Designing a minibinder against GreB

The target is GreB, a bacterial transcription elongation factor, here from the FCB group.

Target sequence: MSRGFVKESDQEEVPLVVPRAPIPNGVTNYVTPNGLEELEEEQKQLIAKREKLKTENAEKNRVQINHIRANLDLLVKRINSAIVIDLENQPKDTVHFGATVTICMEDDSDEQHYQIVGVDEADISKNKVSFLSPIARVLMNKKVGDQFNLKTPKSDRAMKVKAIE

The site combines an extended loop near GreB's N terminus with strands, loops and short helices of its C-terminal region. The binder is a helical protein of 67 residues.

Starting binder: MLTIDDVMDVYGALSREGLELFLKAKKSGKSDKEIAEELIKLLKSFKKNKILEEYIEELEEVIKENQ

In silico complex, binder last:
């Protein structure tokens, strides 16, 4: 009697694949050299994880394997669209893509350092902000000594560019 | 009323891990409070810096306003 076994559950939805950081239409996928290296390392790690799951038990791990395949599809598109910016040829006197900018609040005692990077490399815990972020947008084309404001939900924070590297 | 989207508009993505957390929570229908709580937990695992502290404070305000 086989009516107690139903294969429909093996066809249940693939786990939700979270899209990568969005890039608006018409915006170029600029990446730093380090950003491209990180994407390529992520690809290597996902491929290795998929092969390990297949070798362990492909049928048992089918959902995880399919999830990795979906993430690899998104990642490959991101790598293929990447335009690597040669940071050595960027202007040194203004904030441009890939620059590391030192800023301070009105109080000079709290200096912060941020690198302007591509959307996939952004990580505030590493002081990296996307070139599409509000802070990067206000910093773009600034020079040392320039002042600017960053509007937050609670306040309008005055800041100054202290250094560009 | 301060929303999770208001905070994310200013501070943007924290990392790929943080973005995934935010996007998964939004698509699964979690409340602004639930999303803020998860993000704060993640953010507190990172090394402190001034902007990160401000981000946590804004997320705490989202939670307060959605009690």
């Amino acid at each position: 009697m086989s009516r107690g076994f139903v294969k429909e559950s093996d066809q249940e939805e693939v786990p939700l694949v979270v899209p990568r950081a969005p890039i608006p239409n018409g915006v170029t996928n600029y990446v730093t050299p380090n950003g491209l290296e990180e994407l390529e390392e992520e690809q290597k790690q996902l491929i290795a994880k998929r092969e390990k799951l297949k070798t362990e038990n492909a049928e048992k791990n089918r959902v995880q394997i399919n999830h990795i395949r979906a993430n690899l599809d998104l990642l490959v598109k991101r790598i293929n669209s990447a335009i690597v910016i040669d940071l050595e040829n960027q202007p040194k006197d203004t904030v441009h893509f890939g620059a590391t900018v030192t800023i301070c609040m009105e109080d000079d005692s709290d200096e912060q350092h941020y690198q302007i990077v591509g959307v996939d490399e952004a990580d505030i815990s590493k002081n990296k902000v996307s070139f599409l972020s509000p802070i990067a947008r206000v910093l773009m084309n600034k020079k040392v000594g320039d002042q600017f404001n960053l509007k937050t939900p609670k306040s309008d924070r005055a800041m100054k560019v202290k250094a560009i590297e | 009323m301060l929303t999770i989207d208001d905070v994310m508009d200013v501070y943007g993505a924290l990392s790929r891990e943080g973005l995934e957390l935010f996007l998964k929570a939004k698509k699964s229908g979690k409340s602004d409070k639930e999303i803020a709580e998860e993000l704060i937990k993640l953010l507190k695992s990172f090394k402190k810096n001034k902007i990160l502290e401000e981000y946590i404070e804004e997320l705490e305000e989202v939670i307060k306003e959605n009690q």

Nothing here was measured: all structures and outcomes come from computer prediction. Each design changes the binder and is compared with the baseline, the best design up to that point.

What happens with V10K, L19A and E58D? The design is predicted to bind worse. In the starting binder, Val10 rests against target Thr152 and Pro153, Leu19 against target Ala21, and Glu58 against target Lys154. Adding a charge and trimming a leucine may weaken nonpolar contacts, but the new complex is too uncertain to tell.

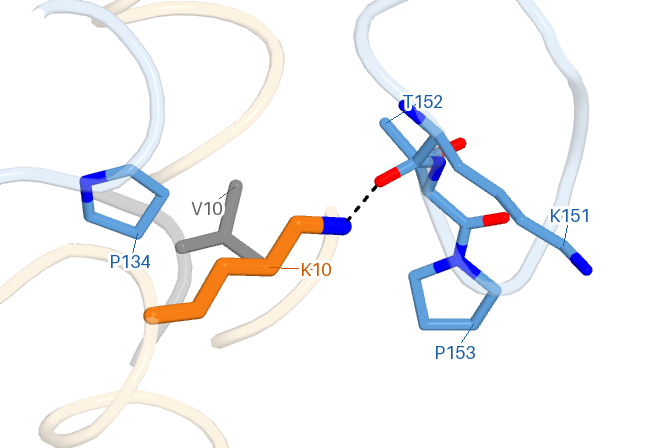
V10K near target Pro134, Thr152 and Pro153, with the old side chain gray, the new one orange and target residues blue. Only one of the repeated predictions is pictured each time, with dashes for its possible hydrogen bonds; the discussion ignores those that don't recur across predictions.

How do Y11W and F46D fare? The modelled interaction gets weaker. Binder Tyr11 only grazes target Thr152, while binder Phe46, in a loop, lies against target Ser125. One ring grows and the other gives way to a small acid. With no reliable placement for this design, neither can be singled out.

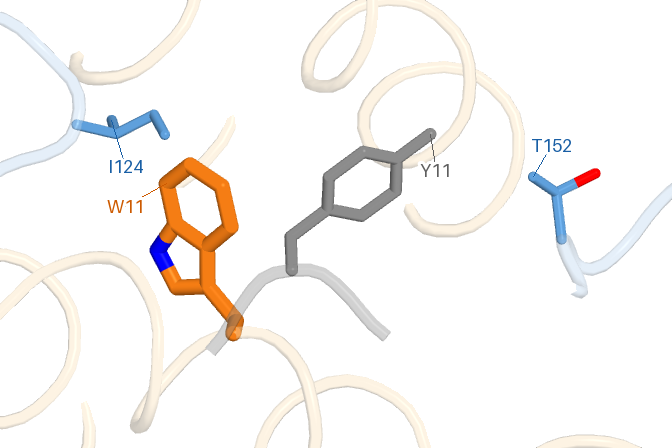
Y11W with target Ile124 and Thr152.

What about L14R with E20L? This pair is inferior by the score. Binder Leu14, in helix 1, lightly touches target Ala122 to Ile124, and binder Glu20, in helix 2, meets target Val18. Arginine may suit a partly nonpolar patch poorly, though the new contacts cannot be trusted.

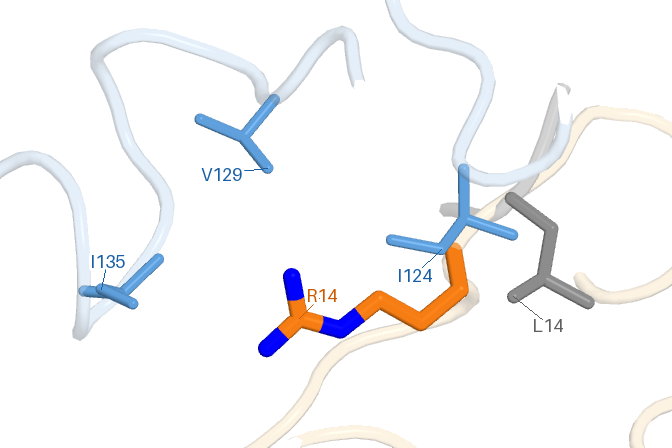
L14R with target Ile124, Val129 and Ile135.

Where do L14K, L23M and E58A lead? They give weaker predicted binding and an uncertain pose. Binder position 14 again takes a positive charge, while the binder side chains touching target Val18 and Lys154, Leu23 and Glu58, are also replaced. A dislike of charge at 14 would fit both substitutions there, but neither came alone.

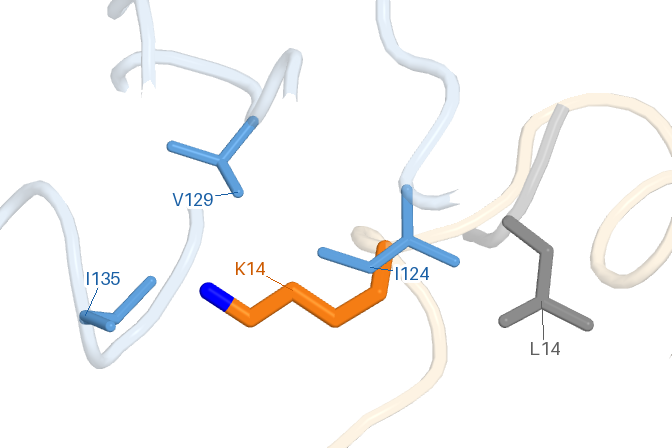
L14K, laid onto the earlier pose, with target Ile124, Val129 and Ile135.

What is the effect of R16Y, F46Y and E58Q? The design is predicted to bind worse. Binder Arg16, in helix 2, forms a salt bridge with target Glu42 despite the like charge of target Arg20 nearby. Tyrosine cannot supply that bridge. This is a plausible cost, although the other changes also alter contact residues and the new arrangement is unresolved.

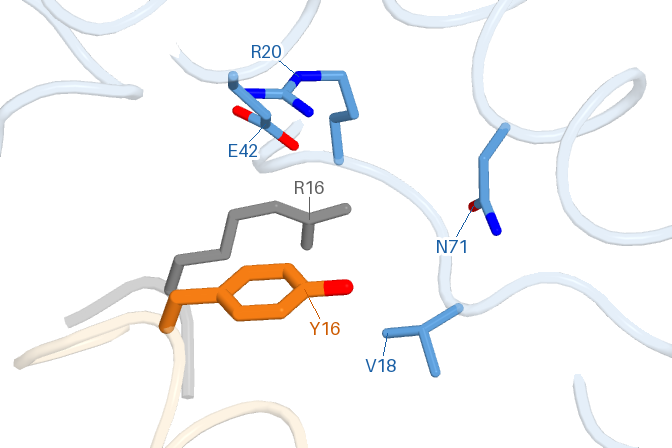
R16Y with target Val18, Arg20, Glu42 and Asn71.

How does the binder respond to V10S, N49D and E58D? The modelled interaction gets stronger, and all three changes enter the baseline. Binder loop residue 49 trades a hydrogen bond to the backbone of target Ile124 for bonds to target Gln112 and Tyr114, whose side chains can donate to a carboxylate. Binder Ser10 keeps contact with target Pro153, and binder Asp58 shifts onto that proline. The binder's Arg16 gains a backbone hydrogen bond with target Ala122, its Tyr11 settles against target Thr152, and its Phe46 reaches target Ile124. E58D also appeared in an inferior design, so the credit belongs to the combination.

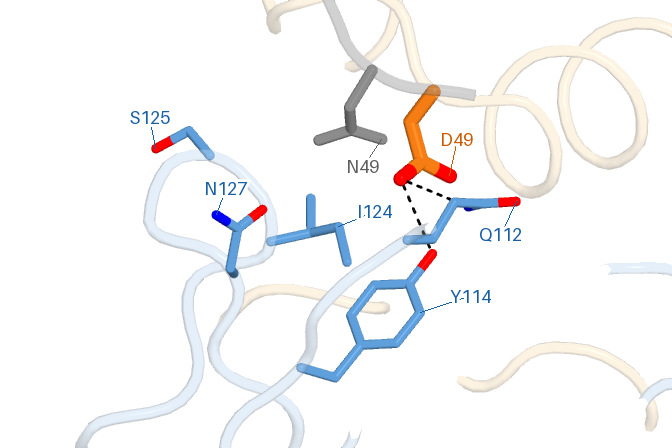
N49D with target Gln112, Tyr114 and Ile124.

What comes of R16D and K50Y? Predicted binding is far worse, with no dependable pose. In the baseline, binder Arg16 pairs with target Glu42, and binder Lys50, in helix 4, with target Asp108. Both positive charges go, and an aspartate at 16 would be expected to repel the glutamate.

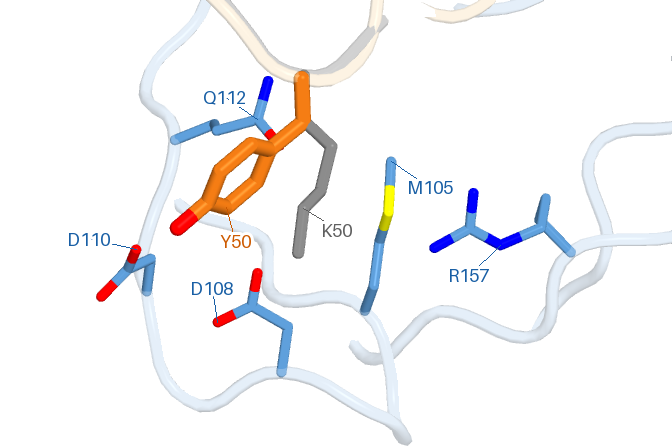
K50Y, laid onto the earlier pose, with target Met105, Asp108 and Gln112.

And Y11F together with R16Y? The modelled interaction gets much weaker. Phenylalanine keeps the binder ring that lay against target Thr152 and Pro153, dropping only its hydroxyl. Losing the Arg16 bridge to target Glu42 seems the likelier cause, but the complex is too poorly defined to confirm it.

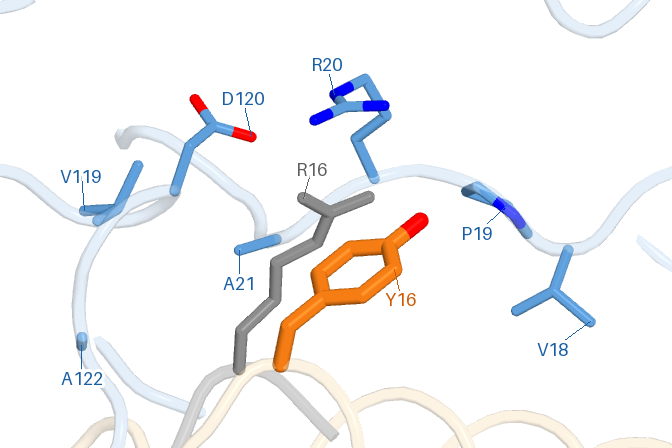
R16Y with target Arg20, Asp120 and Ala122.

What do D49E and K50L do? The design is inferior by the score. Binder Glu49 loses the hydrogen bonds to target Gln112 and Tyr114, suggesting that length matters as well as charge. Binder Leu50 finds nonpolar partners in target Met105 and Met159, but gives up the bridge to target Asp108. The backbone bond between binder Arg16 and target Ala122 also disappears.

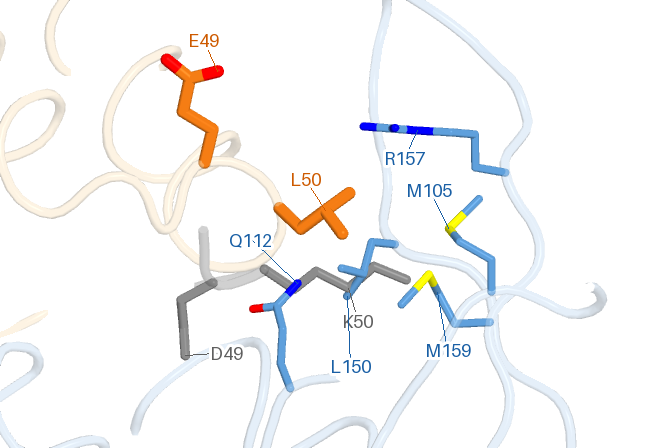
K50L and D49E, with the old binder laid onto the new pose, near target Met105, Gln112 and Met159.

How do V7A and K50S compare with the baseline? They are predicted to bind worse. Binder Val7 only brushed target Pro153, and alanine makes no lasting contact. Binder Ser50 hydrogen-bonds to target Gln112 in place of the bridge to target Asp108, while neighbouring Asp49 loses its own bond to that glutamine. A short polar group seems a poor substitute for lysine's reach and charge.

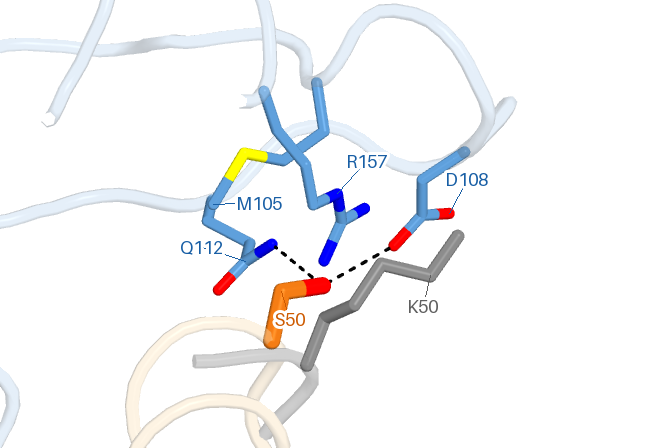
K50S with target Asp108 and Gln112.

What follows from D49F and E54K? The modelled interaction gets weaker. Binder Phe49 lies against target Tyr114, Ile124 and Asn127, but cannot make aspartate's hydrogen bonds, and binder Ile51 loses contact with that tyrosine. In helix 4, binder Glu54 formed a salt bridge with target Arg157; lysine brings a like charge and merely skims target Ser155.

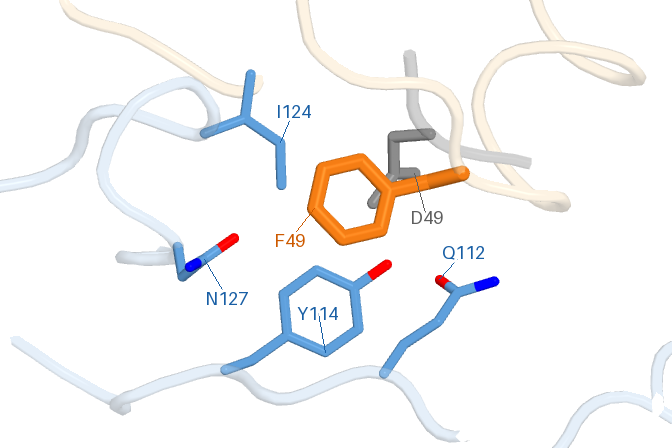
D49F with target Gln112, Tyr114, Ile124 and Asn127.

What happens with K50E and D58G? Predicted binding is worse, and the binder's position is unclear. Binder residue 50 now carries the same charge as its former partner, target Asp108. Glycine at 58 removes the side chain touching target Pro153 and may loosen helix 4.

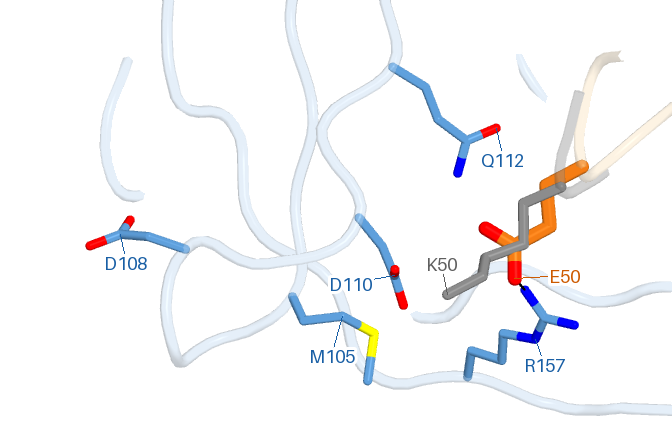
K50E with target Asp108, Asp110 and Arg157.

How do A13G and Y55F fare? The design is far superior by the score and becomes the baseline. Neither original residue had a steady target contact, and binder Phe55 still has none. Binder Gly13, however, forms a backbone-to-backbone hydrogen bond with target Ser130, perhaps because losing the methyl lets helix 1 approach more closely. The binder's Leu14 now meets target Val129, while its Arg16 and Glu20 bond to the backbones of target Asp120 and Ala21, respectively. Binder Asp49 loses its bond to target Gln112, and binder Asp58 leaves target Pro153. Glycine offers the clearer explanation, but a contribution from Phe55 cannot be excluded.

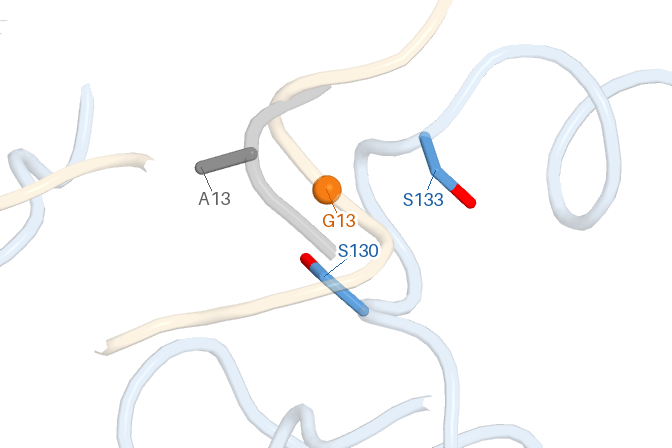
A13G, with the old binder laid onto the new pose, beside target Ser130 and Ser133.

What about G12A with E54Q? The design is predicted to bind better, and both changes are carried forward. Binder position 12 makes no steady contact either way, though alanine may stabilize helix 1. Binder Gln54 gives up the bridge to target Arg157 and rests against target Thr152, so that bridge appears dispensable. Nearby, binder Lys50 gains contact with target Met105, and binder Ile51 with target Ile135.

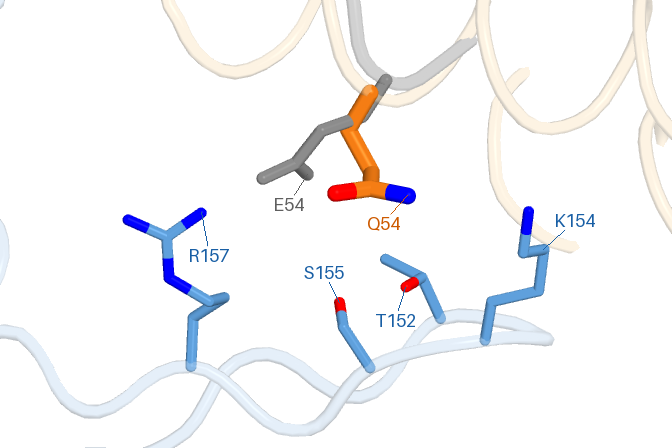
E54Q with target Thr152, Ser155 and Arg157.

Where do M8L, G13Y and R16H leave the design? The modelled interaction gets much weaker. Binder position 8 stays off the interface. Binder Tyr13 touches target Pro22, Val119, Ser130, Leu132 and Ser133, yet loses glycine's backbone bond. Binder His16 keeps none of arginine's contacts, and binder Glu20 loses its bond to target Ala21. Added bulk apparently fails to make up for these polar links.

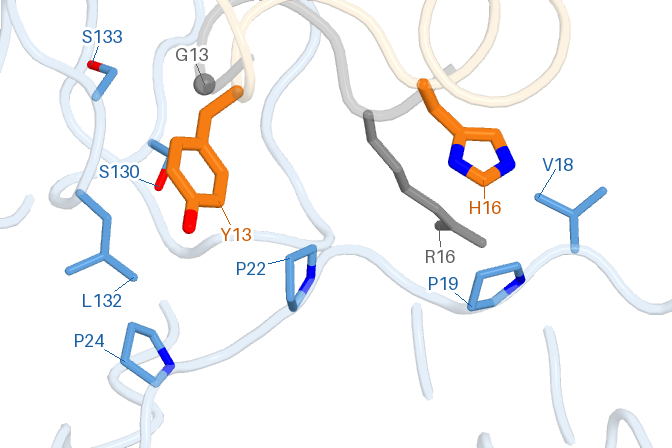
G13Y and R16H with target Pro22, Ser130, Leu132 and Ser133.

What is the effect of D6Q and R16M? Predicted binding is far worse. Binder position 6 just grazes target Pro153 before and after. Binder Met16 still lies against target Asp120 and keeps the backbone bond with target Ala122, but loses the bridge to target Glu42 and the hydrogen bond to Asp120's backbone. Binder Glu20 again lets go of target Ala21. This suggests that arginine's charged, hydrogen-bonding tip matters beyond its length.

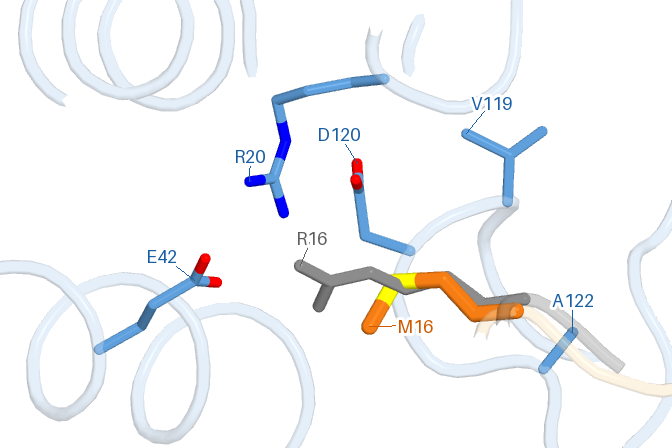
R16M with target Arg20, Glu42, Asp120 and Ala122.

What do S10G and L19N do? The design is far inferior by the score. Binder Gly10 has only a glancing touch on target Pro134 and Pro153, where serine sat against the latter. Binder Asn19 keeps target Ala21 but loses target Pro22, and binder Glu20 slips from target Arg20 and Ala21. Leucine probably suits this nonpolar stretch better than a small amide does.

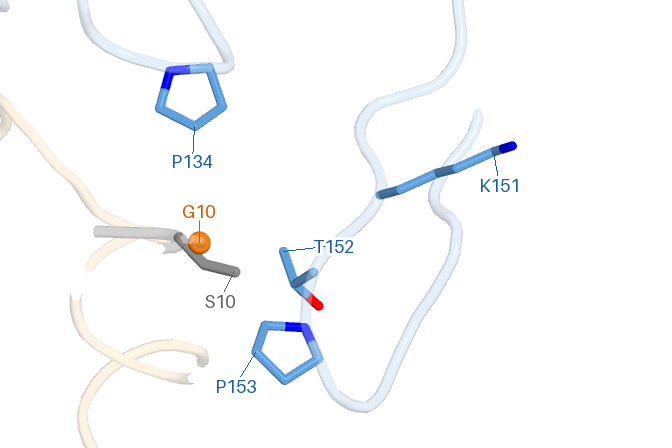
S10G with target Pro134, Thr152 and Pro153.

How does the binder respond to Y11V, E20Q and K50E? It is predicted to bind far worse. Binder Val11 no longer reaches target Thr152 and Pro153. Binder Gln20 moves from target Arg20 and Ala21 to Val18. Binder Glu50 finds a salt bridge with target Arg157, but loses target Asp108 and sits near the like charge of target Asp110. Contacts made by binder Ser10, Leu14 and Arg16 also go, so the loss is spread across the interface.

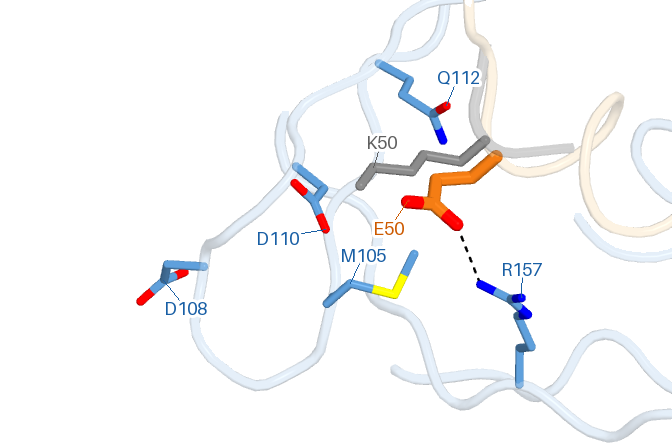
K50E with target Asp108, Asp110, Gln112 and Arg157.

The best design overall is the one completed by G12A and E54Q, which also carries V10S, A13G, N49D, Y55F and E58D. It is predicted to bind far better than the start, with a confidently modelled interface.

Final binder: MLTIDDVMDSYAGLSREGLELFLKAKKSGKSDKEIAEELIKLLKSFKKDKILEQFIEDLEEVIKENQ

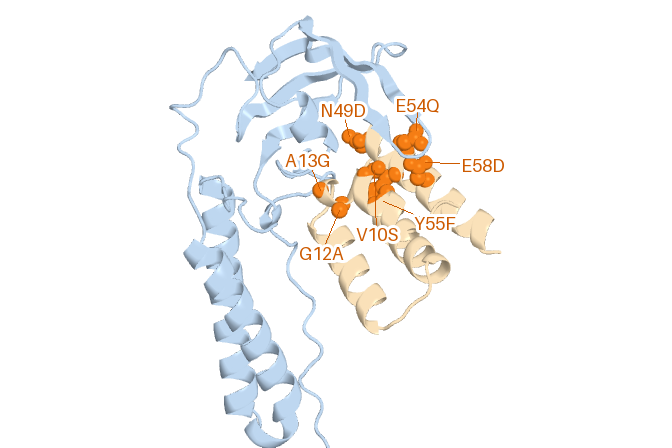
The final complex, with the target pale blue, the binder pale orange and side chains that differ from the start as orange spheres.

The predictions favor a binder that meets GreB's backbone closely, with glycine at 13 beside target Ser130 and arginine at 16 linking target Glu42, Asp120 and Ala122. They favor aspartate at 49 for target Gln112 and Tyr114, lysine at 50 for target Asp108, and glutamate at 20 beside target Arg20 and Ala21. Packing comes from the binder's Tyr11 and neutral Gln54 near target Thr152, its Leu14 on target Ile124 and Val129, its Leu19 on target Ala21 and Pro22, and its Ile51 on target Tyr114, Ile135 and Leu150.

The predictions discourage replacing binder Arg16 or Lys50, adding bulk at 13 or 49, placing positive charge at 14 or 54, and shrinking 11 or 19. Because every design combined changes, these preferences are inferences, best supported at 16 and 50, where varied replacements all came with weaker predicted binding.